The starting design is a 68-residue minibinder whose two helices lie against a BclA C-terminal domain-containing protein from Oscillospiraceae.

Target: MALGGSPIPLPNAQVLSPDITANTGNTVFTVATAGTYQISYHVNTTVALLMGTRLVINGVNSIPSTINPVVSTSNFENQIKVTLPANSTITLQLFTTIAGTAILVSGGAGASLTIIRLS

Starting design: SRARYLYLLRLWRRARRRVRRHARKLRRMKRRGEGSKKEIEKMERELAMMRSTLRKLYREVEKAKAEQ

Co-folded model of the target and the binder:
């Protein structure tokens, strides 16, 4: 895994509200409507060595969403609430600060992202 | 710095222990005839990726040692 971060492509089976769209690779999600959002993610790995997870919102790393790299784990999950302007972008990333590897569980949703507008 | 070197060395030792645990599990599965061919091949690929990461981490340990 390269330093910095790698967006996690999310499968087509994700459930999103009608005003949320995804790019072709399912790595960038755009919310059309300004509002307060609850954003939750879950990442399951068979192997994760020196990896963390975070959301990148409007190109900025979201500190409250961040799980900093750990030596080893098989599960990452977090939830935030955030007020966003119209046409904000959201990406779920795996990242490391030194060196790392992560392998997602196959045969199901290895990663999921849930975006719900609360107001 | 010496603090960075010691930190990275500790991290490398912990990561190496995790990698060795994976290798032991794979060796036991092979010895016992457990797991499908696909499962064994998957674990071998995982181990290769973990070892690659461990080598990258060790290069950072060596850089920090030289800089202390």

All structures and binding effects here are computed, not measured.

On binder helix 1, L11 meets target L50, R14 meets target V71, and R18 rests against target L49 and S72. On helix 2, E46, M49 and M50 cover a strand surface formed by target T46, V47, L49 and I103. Further along, binder T53, K56 and E60 follow the target loop from I98 to G100, and binder L57 touches target L50.

## Variant 1: A15V

Against the starting design, the predicted binding outcome for A15V is a gain. The helix 1 alanine only grazes target L49 and V71, whereas valine settles against target L50, probably burying more nonpolar surface. This variant becomes the current lead.

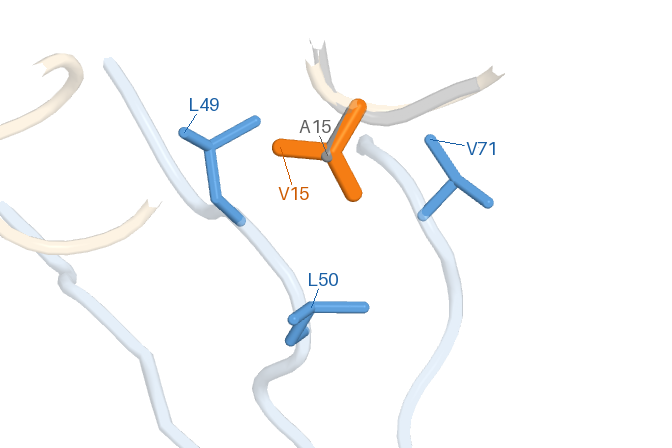
A15V, with the old side chain in gray, the new one in orange, and target L49, L50 and V71 in blue. Each close-up shows one of several predicted models, with close polar atoms joined by dashes; a bond that most other predictions lack is treated as absent in the text.

## Variant 2: E46V

Model output for E46V: impaired binding relative to the current lead. Valine preserves the glutamate's packing against target V47 and I103 but cannot make its hydrogen bond to target T46, the likely source of the loss.

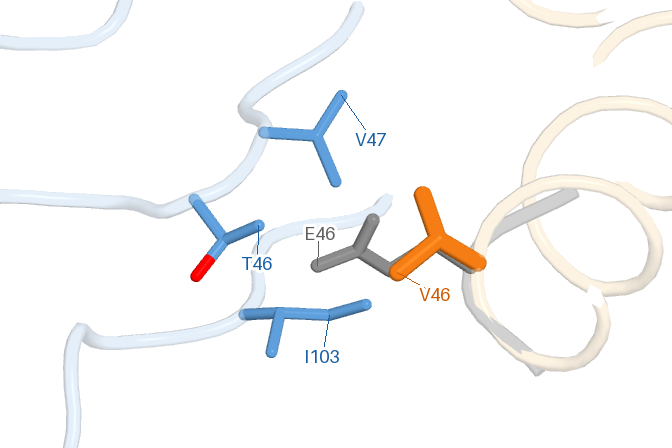
E46V beside target T46, V47 and I103.

## Variant 3: E46M

I expect E46M to weaken binding sharply. Methionine touches only target I103, giving up both the T46 hydrogen bond and the V47 contact. A long side chain apparently cannot stand in for the carboxylate.

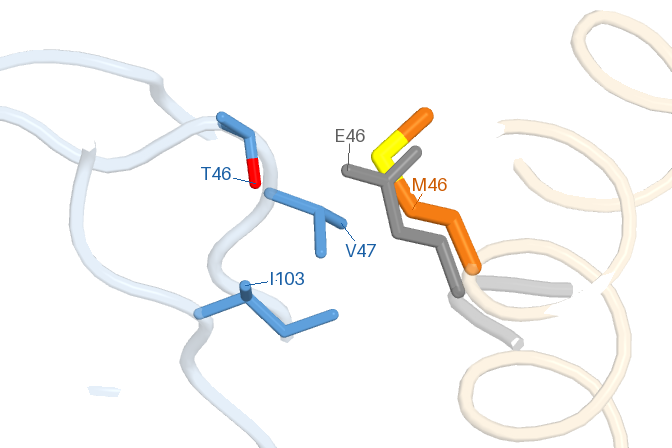
E46M with target T46, V47 and I103.

## Variant 4: M50Q

Compared with the current lead, M50Q brings a large predicted loss. The methionine lies against target V47 and L49, a nonpolar patch that plausibly suits an amide poorly. The variant cannot be placed reliably, so its contacts are unknown.

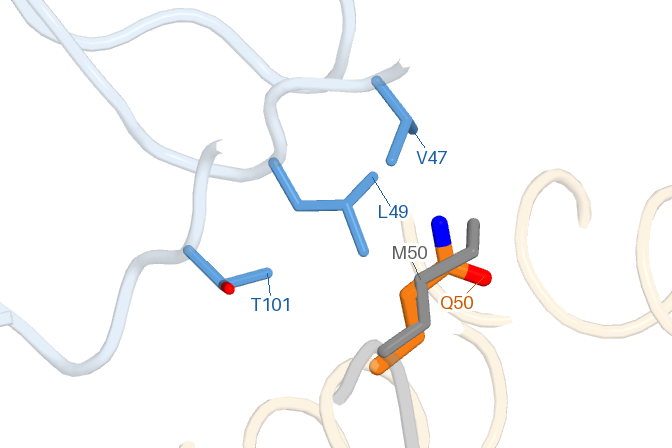
M50Q near target V47, L49 and T101.

## Variant 5: R2K

Modelled binding for R2K is essentially unaltered. Neither arginine nor lysine makes lasting contact with the target from the start of helix 1, and the charge is conserved. The current lead keeps R2.

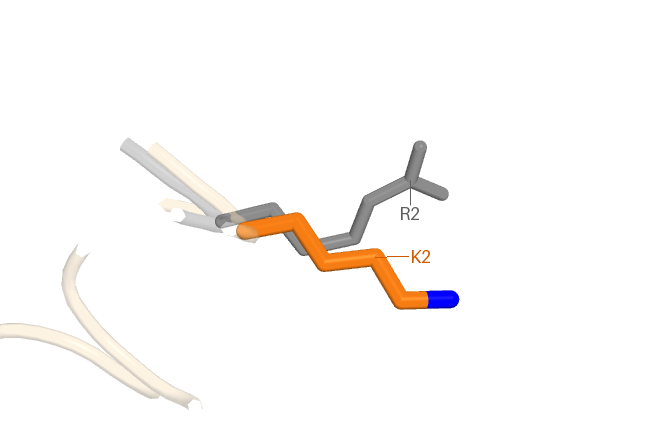
R2K, with no target residue near enough to draw.

## Variant 6: M50L

M50L is expected to weaken binding greatly. No dependable arrangement emerges to show what replaces methionine's contacts with target V47 and L49. Leucine is also hydrophobic, so the site may depend on methionine's flexible, unbranched shape.

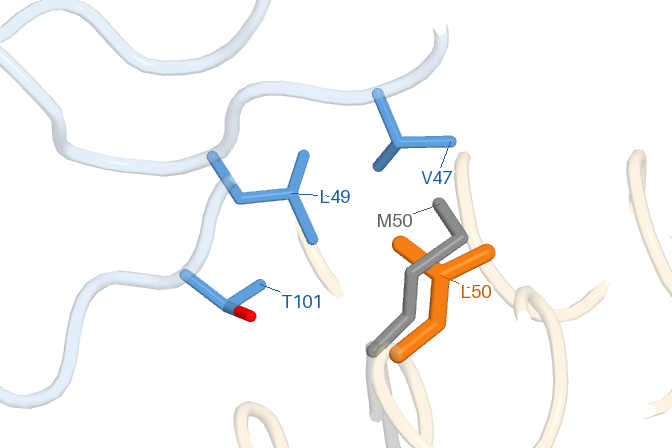
M50L beside target V47, L49 and T101.

## Variant 7: V15F

For V15F, the computed outcome against the current lead is a large loss. Valine fits against target L50, and an aromatic ring may be too bulky there, although the variant's placement is too uncertain to confirm crowding.

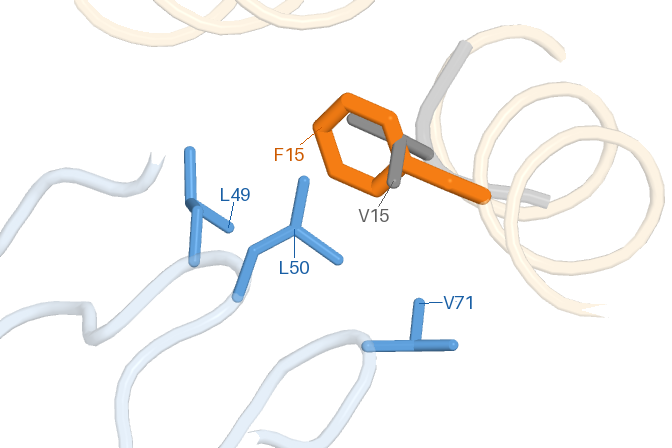
V15F with target L49, L50 and V71.

## Variant 8: M50W

Model output for M50W: severely impaired binding. The complex is again poorly defined. A rigid indole probably cannot fit where methionine nestles against target V47 and L49.

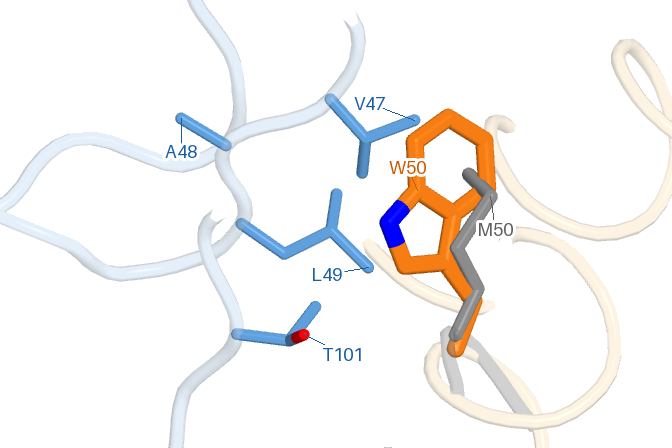
M50W, laid onto the current lead's pose, with target V47, A48, L49 and T101.

## Variant 9: R18G

I expect much weaker binding from R18G. Arginine lies along target L49 and S72 and hydrogen-bonds to S72. Glycine has no side chain for either job and may also loosen helix 1. No trustworthy binding position is found.

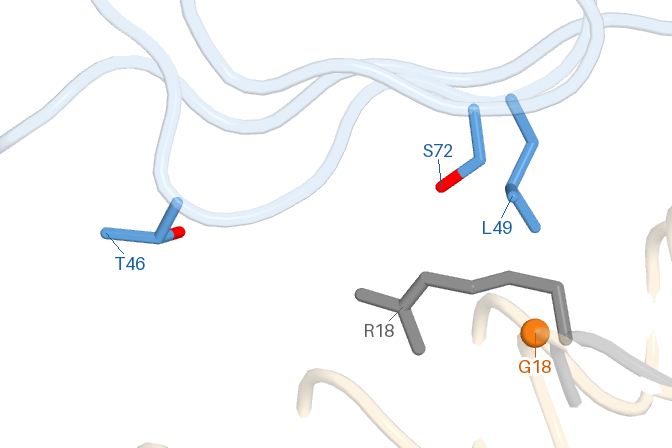
R18G near target T46, L49 and S72.

## Variant 10: V15N

Set against the current lead, V15N is a large predicted loss. Asparagine is close to valine in size but polar, presumably a poor partner for target L50. How the variant sits remains unresolved.

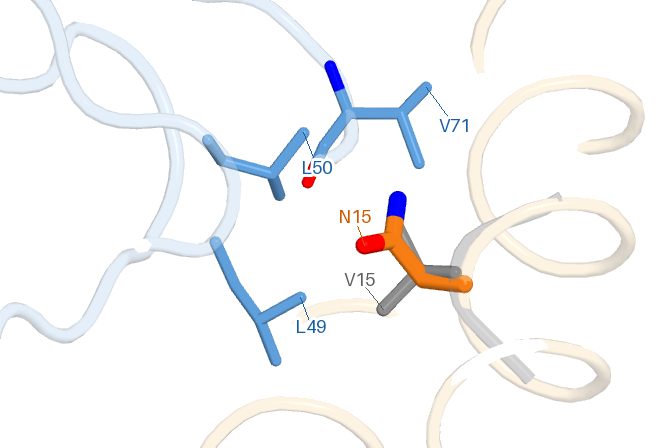
V15N, laid onto the current lead's pose, with target L49, L50 and V71.

## Variant 11: T53S

Modelled binding for T53S is about unchanged. In the current lead, threonine contacts target L49, A99 and G100 and hydrogen-bonds to the G100 backbone. Serine instead bonds to the target A99 backbone and touches T101, while binder L57 picks up target I98. These exchanges seem to balance, and T53 stays.

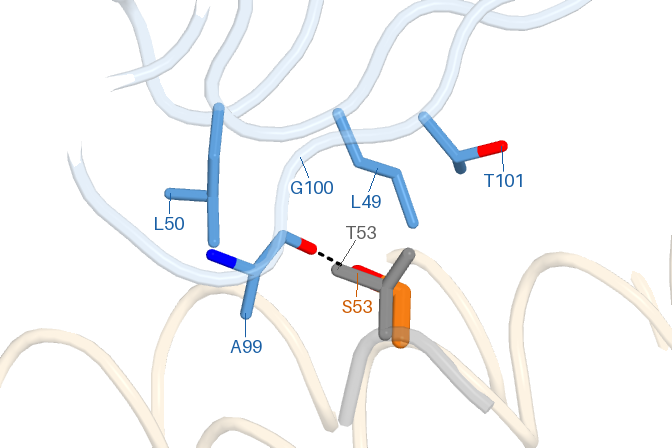
T53S with target L49, L50, A99, G100 and T101.

## Variant 12: M49Y

M49Y is expected to weaken binding substantially. Methionine touches target I103, and tyrosine extends this to target V47 and L49, but binder T53 loses its packing against target A99 and G100. The ring may gain its contacts at the expense of the helix's fit along the loop.

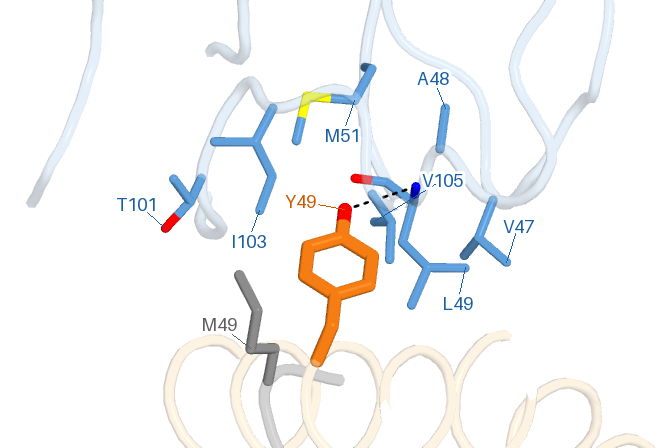
M49Y among target residues including V47, L49, T101 and I103.

## Variant 13: M50I

The predicted outcome for M50I, relative to the current lead, is a large loss. Isoleucine keeps target L49 but misses V47. Packing also lapses between binder T53 and target A99 and G100, and between binder E60 and target I98. Branching near the backbone may shift how helix 2 sits.

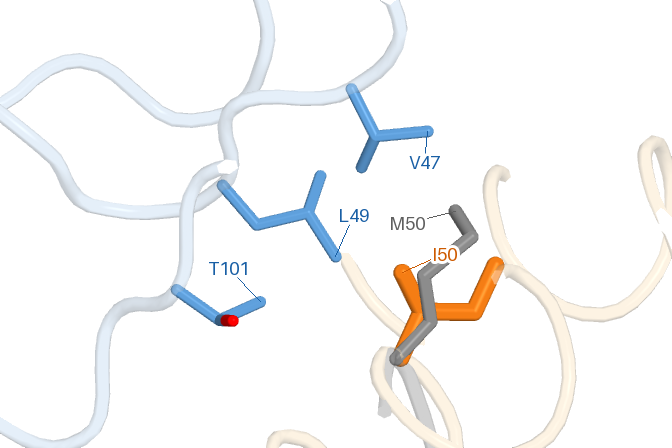
M50I beside target V47, L49 and T101.

## Variant 14: T53I

Model output for T53I: impaired binding. Isoleucine retains contact with target L49, A99 and G100 and adds T101, but the hydrogen bond to the G100 backbone disappears. Since serine is tolerated, the hydroxyl appears to matter more than extra packing.

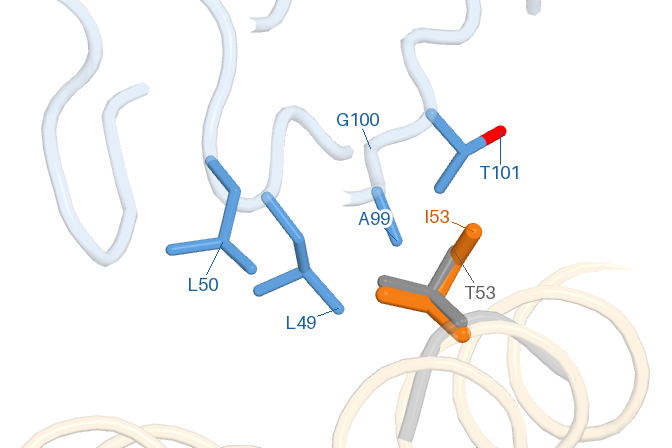
T53I with target L49, L50, A99, G100 and T101.

## Variant 15: V15I

I expect V15I to weaken binding sharply. Isoleucine keeps valine's contact with target L50 and reaches V71, yet binder T53 no longer packs against target A99 and G100. Even one extra carbon on helix 1 may be enough to unseat helix 2.

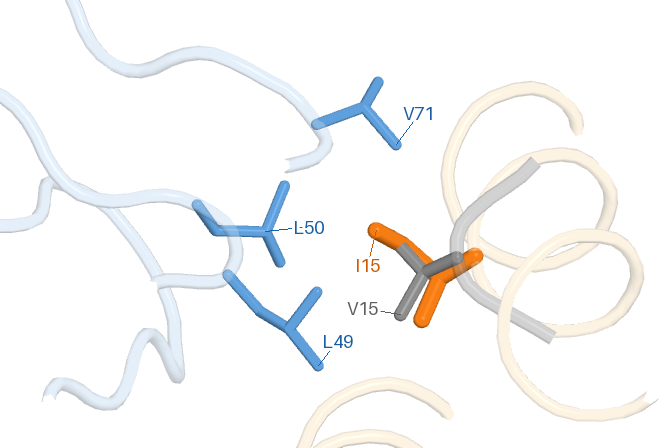
V15I near target L49, L50 and V71.

## Variant 16: M49A

Against the current lead, the predicted outcome for M49A is a gain. Methionine's contact with target I103 goes, and binder A49 makes a backbone hydrogen bond to target T101. Binder T53 also gains a hydrogen bond to T101 while losing touch with target L49. The smaller side chain plausibly lets helix 2 settle closer to that strand. This variant becomes the current lead.

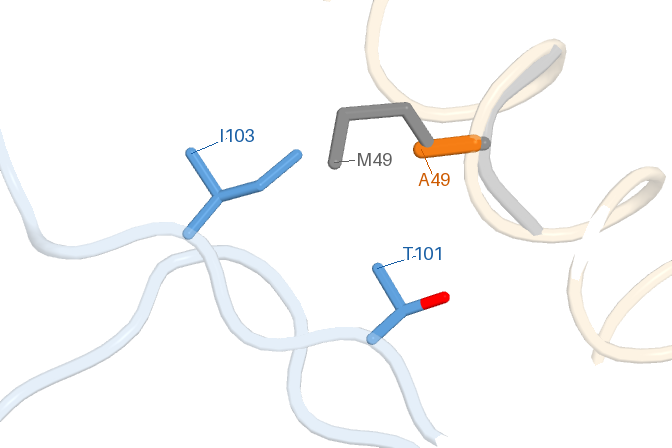
M49A beside target T101 and I103.

## Final design

The best design overall is A15V+M49A, which has a confidently modelled interface and is predicted to bind better than the starting design.

Final sequence: SRARYLYLLRLWRRVRRRVRRHARKLRRMKRRGEGSKKEIEKMERELAAMRSTLRKLYREVEKAKAEQ

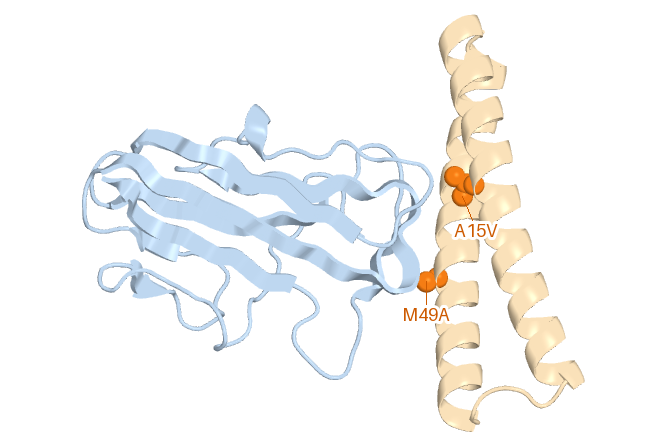
The final complex, with the target in pale blue, the binder in pale orange, and the A15V+M49A side chains as orange spheres.

## What the target wants

The predictions favor a close nonpolar fit over target V47, L49 and L50, bordered by hydrogen bonds. On binder helix 1, they favor valine at position 15, against target L50. Alanine appears too small, isoleucine and phenylalanine too large, and asparagine too polar. Binder R18, which bonds to target S72, is worth keeping, though only glycine is compared with it.

On binder helix 2, they favor methionine at position 50, where polar, branched and aromatic replacements all fare far worse. Position 46 does best with glutamate bonding to target T46, and position 53 with a small hydroxyl side chain that reaches the target backbone at A99 or G100. Position 49 does best with alanine, which seems to allow hydrogen bonding to target T101.

The predictions argue against trading these hydrogen bonds for hydrophobic side chains, and against extra bulk at binder positions 15 and 49, where new local contacts can come with poorer packing along the target loop.